The target was a phage terminase small subunit of the P27 family from Brevundimonas, possibly a single domain of it.

Target sequence: MTINNAGYLKAPAQLSKQAKKVWSEQVKAQPEGYFTPADGPSLEALVTAICSLRDANRTLEENGSMYSVGSQGQLIIHPAARIQNDAIRLINQTSQRLAIDPTSRKAQSGQPADDDAGEIGGLLA

Starting minibinder sequence: MSQEERYLKAALDLYEEILEAQRALAKALAEAGASPGAQRKQQREEDAFQRKYEATKREYEALD

Modelled complex:
């Protein structure tokens, strides 16, 4: 993973055109040098999840419904809806890990407890 | 556009996309008669992103 002359982490060459566009948008949303090569795998995961979300949304729109018919004839939620939910969960997780979610950015302070709460004072009670 | 404005705008755009997807799913679950537990779980996930969206939107508008 390398950094370009403008100070932005370069997208992996194997990413699709869509994924490379999302990558560029994400790195440019942060100051130059915010992402290091160590962030590459997490950023790739984020970008891939965003693309999966968009692909799932398109599939559901083309299907015209969030439903599909199961093998027994029952109505079930379309498989693309599961993909959509998984992508949203992954977006949330990777955004927190990369500290690019505004709420996570304010909350990043390290672990508050080195041990279980109260066990330092196990004799204090 | 400042770096902070660009950052907040990118977050808002993504949250809007997520919330649209979540609202469509919530409607589909209700129409399909999904269990109350499944609907509450979906609502909790949507509420979390709605709070993120609203907080981020306030910050973004404060820059304008």
């Amino acid at each position: 993973m390398t950094i370009n002359n403008a100070g932005y982490l370069k997208a992996p060459a194997q990413l699709s055109k869509q994924a490379k566009k999302v990558w560029s948008e994400q790195v440019k949303a942060q100051p130059e040098g915010y992402f290091t090569p160590a962030d590459g795998p997490s950023l790739e995961a984020l970008v891939t999840a965003i693309c999966s979300l968009r692909d799932a949304n398109r599939t559901l729109e083309e299907n015209g419904s969030m439903y599909s018919v199961g093998s027994q004839g029952q109505l079930i939620i379309h498989p693309a809806a599961r993909i959509q939910n998984d992508a949203i969960r992954l977006i949330n997780q990777t955004s927190q890990r990369l500290a690019i979610d505004p709420t996570s950015r304010k909350a990043q302070s390290g672990q508050p407890a080195d041990d279980d709460a109260g066990e330092i004072g196990g004799l204090l009670a | 556009m400042s770096q902070e404005e660009r950052y907040l705008k990118a977050a808002l755009d993504l949250y809007e996309e997520i919330l649209e997807a979540q609202r469509a799913l919530a409607k589909a679950l209700a129409e399909a008669g999904a269990s109350p537990g499944a609907q509450r779980k979906q609502q909790r996930e949507e509420d979390a992103f709605q709070r993120k969206y609203e907080a981020t939107k306030r910050e973004y508008e404060a820059l304008d």

All structures and effects on binding described here were computed, not measured.

Round 1 tested A21->Q in the binder's first helix, where alanine rested against target Q84. The variant was predicted to bind far worse than the starting design, and it could not be placed reliably on the target. The helix probably lay too close to the target here to admit a longer side chain.

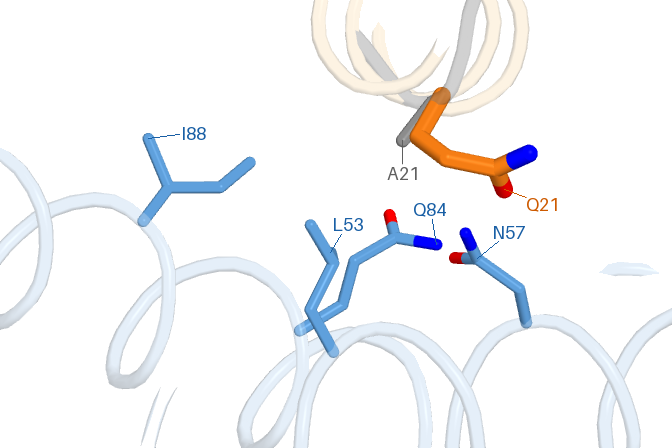
A21->Q laid onto the earlier design's pose near target L53, N57, Q84 and I88, with the old side chain gray, the new one orange and target residues blue. Throughout, dashed lines are the polar contacts of just the one model drawn; the text goes by what most predictions agree on, which may be fewer bonds.

Round 2 combined Q3->L and A28->D in the first helix. Q3 hydrogen-bonded to the backbone of target K28, A29 and Q30, while A28 lay against target M66 and Y67. The pair was predicted to be severely damaging, and no trustworthy complex emerged. Leucine cannot form side-chain hydrogen bonds and aspartate brings charge to a nonpolar contact, so either swap could have been responsible.

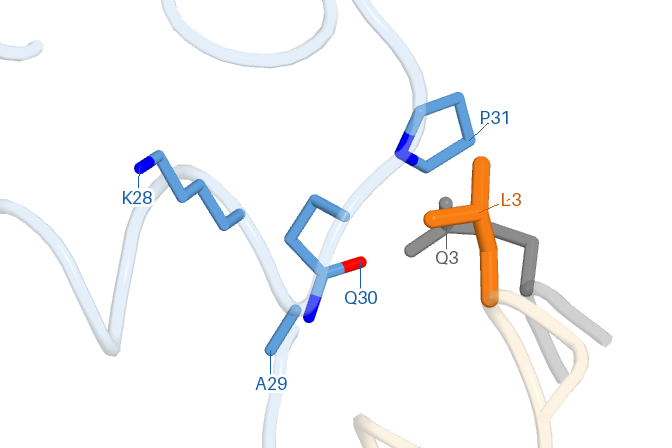
Q3->L with target K28, A29, Q30 and P31.

Round 3 paired Y7->M with L29->I, also in the first helix. Y7 touched target Q30, I100, P102 and R105, hydrogen-bonding to R105 and the I100 backbone, and L29 touched target I77. Predicted binding was essentially unchanged, so the starting design was kept. M7 retained Q30 and R105, and I29 still met I77, suggesting that the tyrosine's hydrogen bonds were dispensable in this combination.

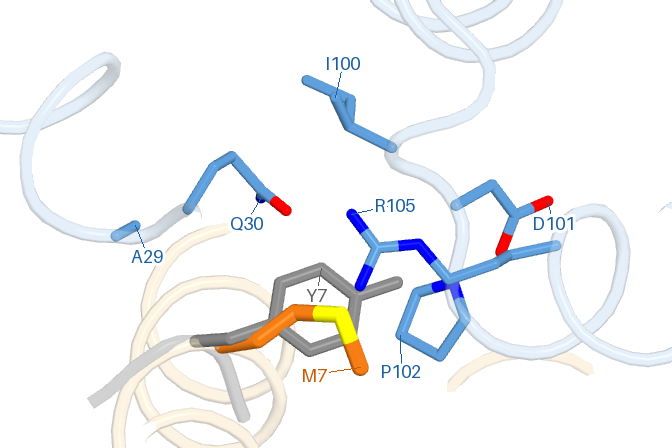
Y7->M with target A29, Q30, I100, D101, P102 and R105.

In round 4, T56->F replaced a second-helix residue that contacted target P102. The swap was predicted to be tolerated, without benefit, and was not retained. F56 reached both D101 and P102, but binder Y7 and A11 lost contact with P102, so the gains and losses may have cancelled.

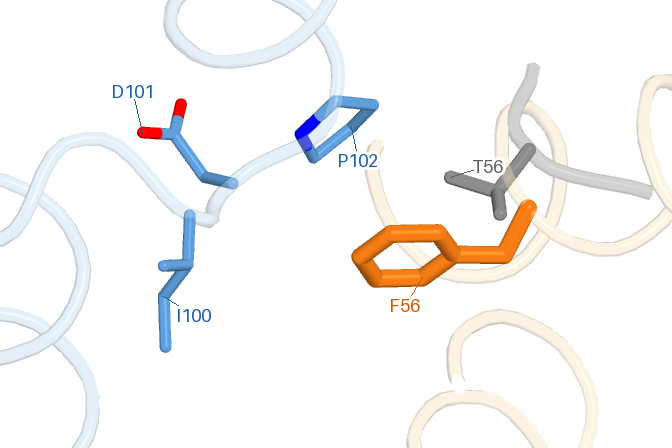
T56->F with target I100, D101 and P102.

Round 5 tried Y7->I at the tyrosine lying among target Q30, I100, P102 and R105. Much worse binding was predicted, with no dependable binding pose. Unlike tyrosine and methionine, isoleucine branches right next to the backbone, a shape that may have suited neither the helix nor this site.

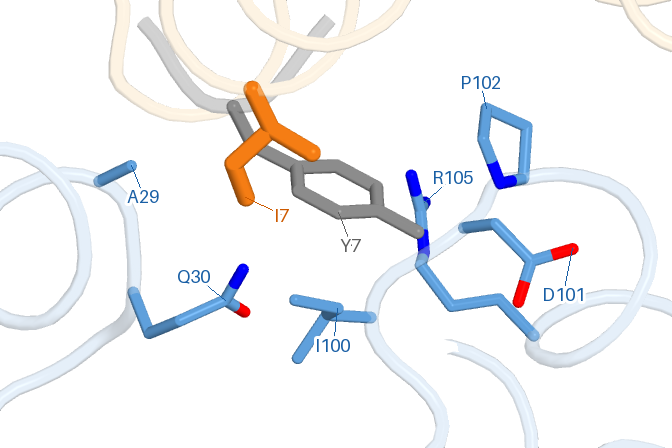
Y7->I with target A29, Q30, I100, D101, P102 and R105.

Round 6 introduced A24->R in the first helix, where alanine only grazed target M66. This variant was predicted to bind better and became the best design so far. R24 settled against M66, and binder K52 gained contact with target T103. Arginine's long hydrocarbon stem probably bridged a gap that alanine left open.

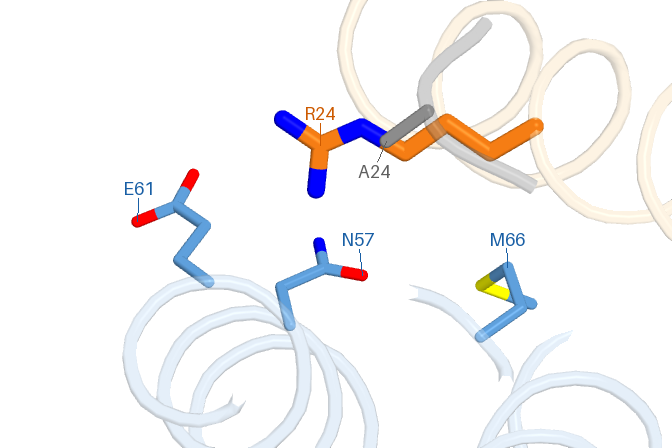
A24->R with target N57, E61 and M66.

Round 7 made the swap Y7->V, again at the tyrosine contacting target Q30, I100, P102 and R105. It was predicted to bind worse than the R24 design and was dropped. Valine only brushed the target, and the salt bridge from binder E4 to target R105 disappeared. As with isoleucine, a branched side chain with no polar group appeared to fit poorly.

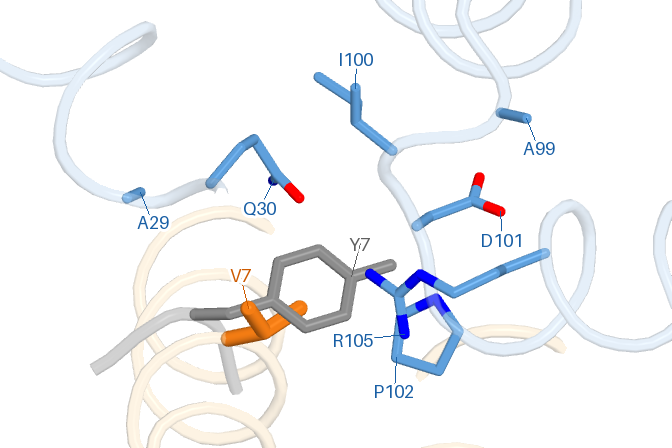
Y7->V with target A29, Q30, A99, I100, D101, P102 and R105.

In round 8, I18->V shortened a mid-helix residue that lay against target I88. The swap was predicted to be highly advantageous and joined R24 in the best design so far. V18 touched both I88 and I91, and binder Y15 gained a hydrogen bond to target S95, although Q3 and Y7 each gave up hydrogen bonding to the target backbone. Removing a carbon may have let the helix seat more snugly on this hydrophobic patch.

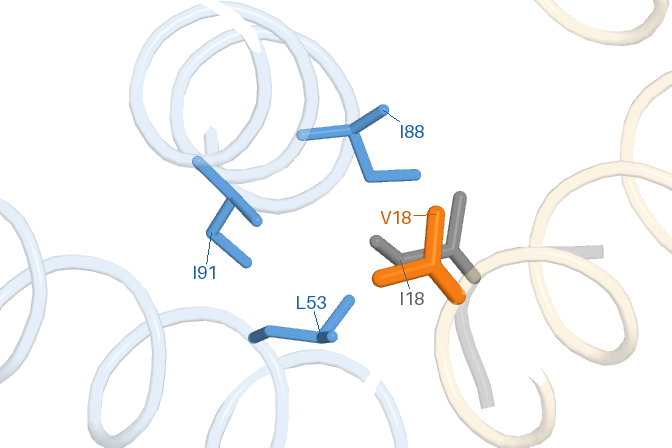
I18->V with target L53, I88 and I91.

Round 9 tested E59->W near the end of the second helix, where glutamate touched target P102. Predicted binding became far worse, and E59 stayed. W59 spread across P102, T103 and K106, but binder Y15 lost its hydrogen bond to target S95. Removing a negative charge near K106 may have shifted the helices unfavorably, despite the broader local contact.

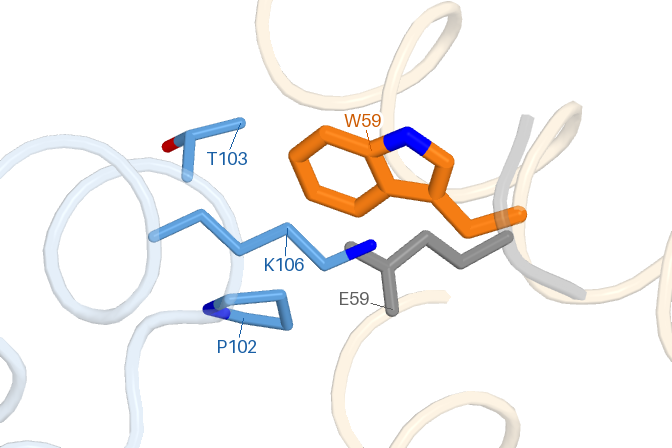
E59->W with target P102, T103 and K106.

Round 10 examined A55->T, a second-helix position in only faint contact with target P102 and T103. The variant was predicted to bind much worse and was discarded. Threonine touched the same residues just as lightly, so the contacts did not explain the result. Its weaker preference for helices was one possible cause.

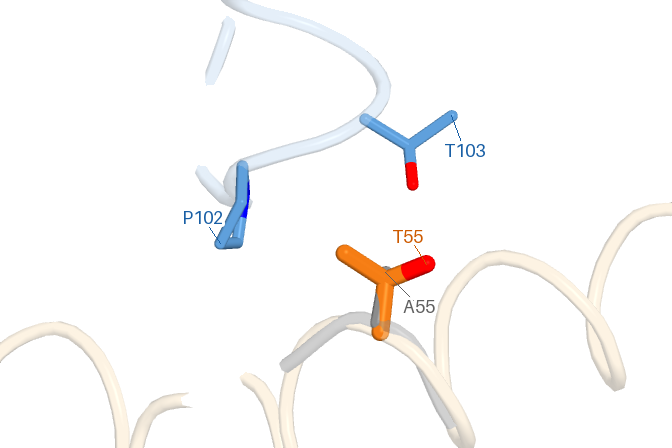
A55->T with target P102 and T103.

Round 11 combined Y7->S and A32->I, toward opposite ends of the first helix. Y7 then touched target Q30, I100, D101, P102 and R105, and A32 touched target Y67. Together the swaps were predicted to be advantageous, and both entered the best design so far. S7 hydrogen-bonded to Q30 and R105, while I32 lay against target I76 and I77. A small, unbranched polar residue and added hydrophobic coverage of the target's strand were both plausible contributors, but neither swap was tested alone.

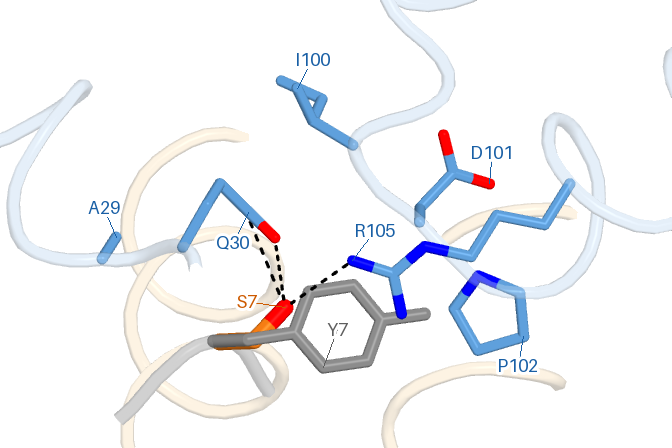
Y7->S with target A29, Q30, I100, D101, P102 and R105.

In round 12, L14->F changed a first-helix leucine that rested on target I50. The swap was predicted to be strongly damaging and was rejected. F14 met L53 and I91 instead, while hydrogen bonds from binder S7 to target A29 and Q30, and from Y15 to S95, were lost. The rigid ring probably displaced the helix.

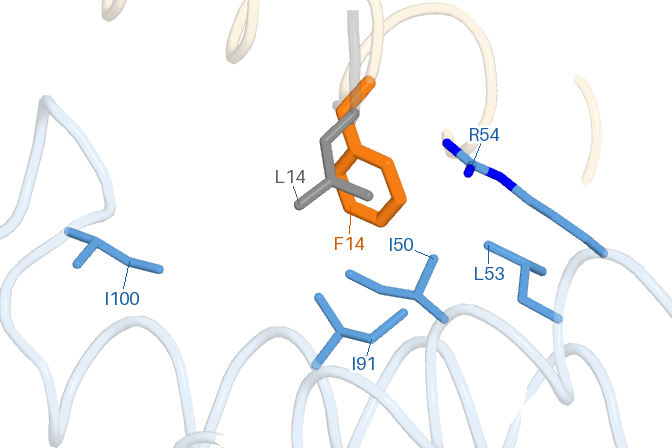
L14->F with target I50, L53, R54, I91 and I100.

Round 13 paired Q22->L in the first helix with E59->M in the second, replacing residues that touched target I88 and P102, respectively. Far worse binding was predicted, and neither swap was kept. Both new residues preserved those contacts, but binder Y15 came away from target S95 and D101. This suggested a wider rearrangement, which this round could not assign to either swap.

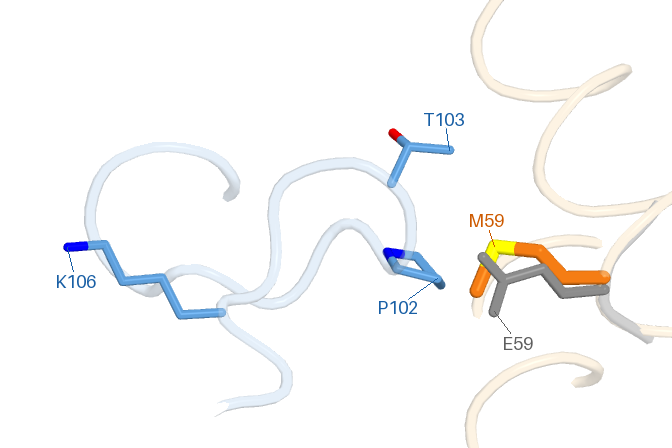
E59->M with target P102, T103 and K106.

Round 14 applied E59->M alone, at the glutamate beside target P102. It too was predicted to bind far worse and was set aside. M59 still touched P102, and binder K52 gained a salt bridge to target D101, but Y15 again lost S95 and D101. This swap was therefore enough to produce a large predicted loss, leaving the effect of Q22->L unresolved. Together with the tryptophan result, it suggested that the glutamate's charge or polarity mattered.

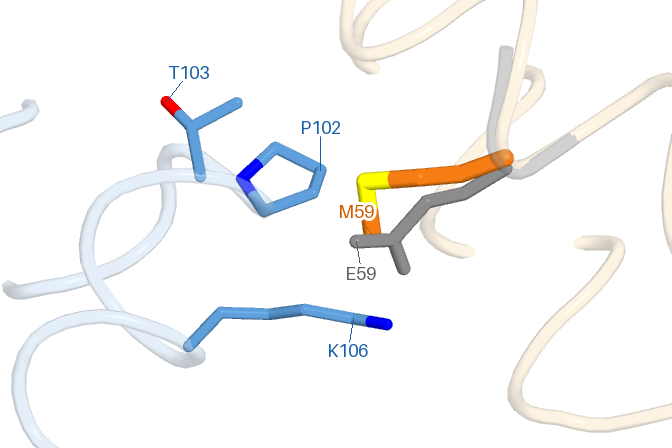
E59->M with target P102, T103 and K106.

Round 15 tested A28->D by itself, where alanine sat against target M66 and Y67. The swap was predicted to be very damaging, so alanine remained. D28 kept those contacts and hydrogen-bonded to the M66 backbone, but binder R24 lost M66 and I32 lost target I76. A partly buried charge probably disturbed this nonpolar patch, which could also account for round 2.

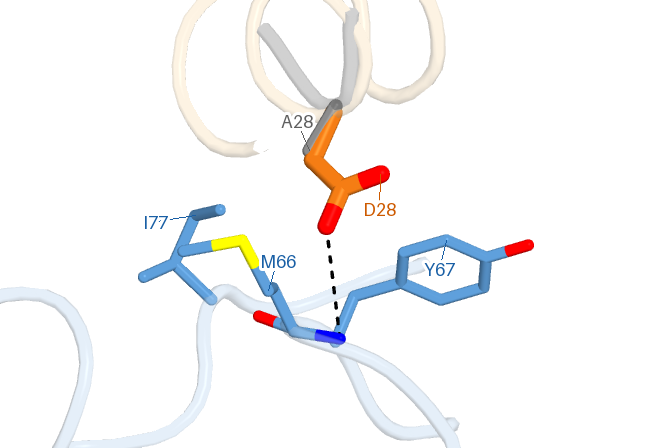
A28->D with target M66, Y67 and I77.

In round 16, Q22->R replaced the glutamine touching target I88. The variant was predicted to bind much worse and was not adopted. R22 kept I88 and hydrogen-bonded to target N85, but binder L25 lost contact with N85, and E17 no longer lay against target L53 and R54. The longer, charged side chain may have pushed the helix out of position.

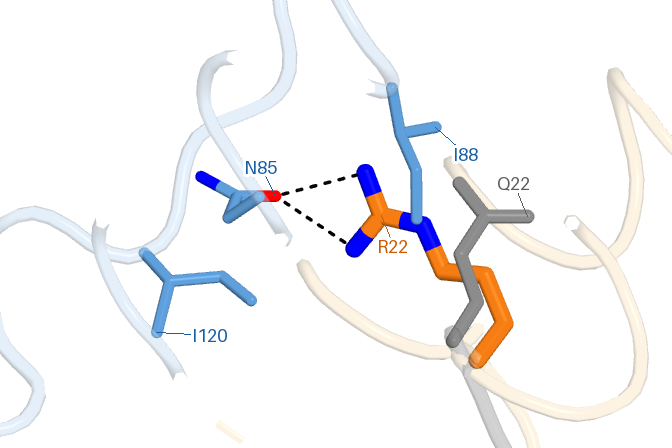
Q22->R with target N85, I88 and I120.

Round 17 tested F49->W in the second helix, where phenylalanine covered target I88, I91 and N92. A large loss of binding was predicted, and F49 was kept. W49 no longer reached I91, and binder Y15 lost S95 and D101, even as K52 formed a salt bridge with D101. The larger ring was probably too bulky for this site.

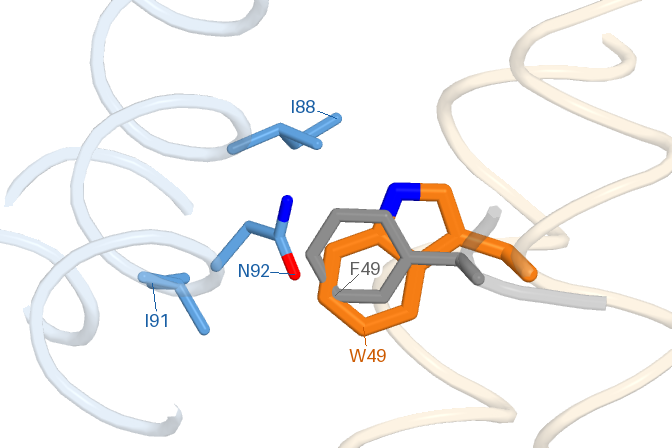
F49->W with target I88, I91 and N92.

The best design overall came from round 11 and carried Y7->S, I18->V, A24->R and A32->I. It was predicted to bind far better than the starting design, with a confidently modelled interface.

Final sequence: MSQEERSLKAALDLYEEVLEAQRRLAKALAEIGASPGAQRKQQREEDAFQRKYEATKREYEALD

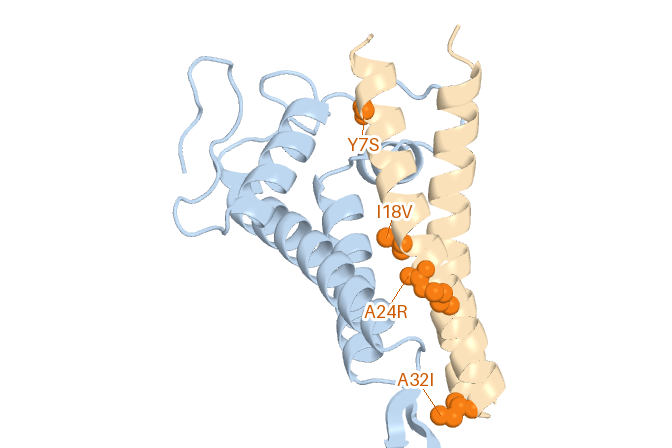
The whole final complex, with the target pale blue, the binder pale orange and side chains that differ from the start shown as orange spheres.

For this target, the predictions favored a closely fitted hydrophobic center: binder V18 and F49 on target I88 and I91, leucine at 14 on I50, and a small alanine at 21 against Q84. On the target's M66, Y67, I76 and I77, they favored a small, uncharged residue at binder position 28, hydrophobic side chains at 25, 29 and 32, and the long arginine at 24, which also hydrogen-bonded to target N57 in the final model. Binder position 7 accepted tyrosine and, alongside other swaps, methionine or serine, with serine present in the best design.

Polar contacts completed the modelled interface, including salt bridges from binder E17 and E45 to target R54 and R89, although these positions were not varied. The hydrogen bond from binder Y15 to target S95 appeared with the largest predicted gain and vanished in several poorer variants. The predictions favored keeping Q22, A55 and E59, and avoiding greater bulk at 14, 21 and 49, valine or isoleucine at 7, arginine at 22, aspartate at 28 and hydrophobic replacements at 59. A new local contact was generally not favored when it came at the cost of the fit elsewhere along the helices.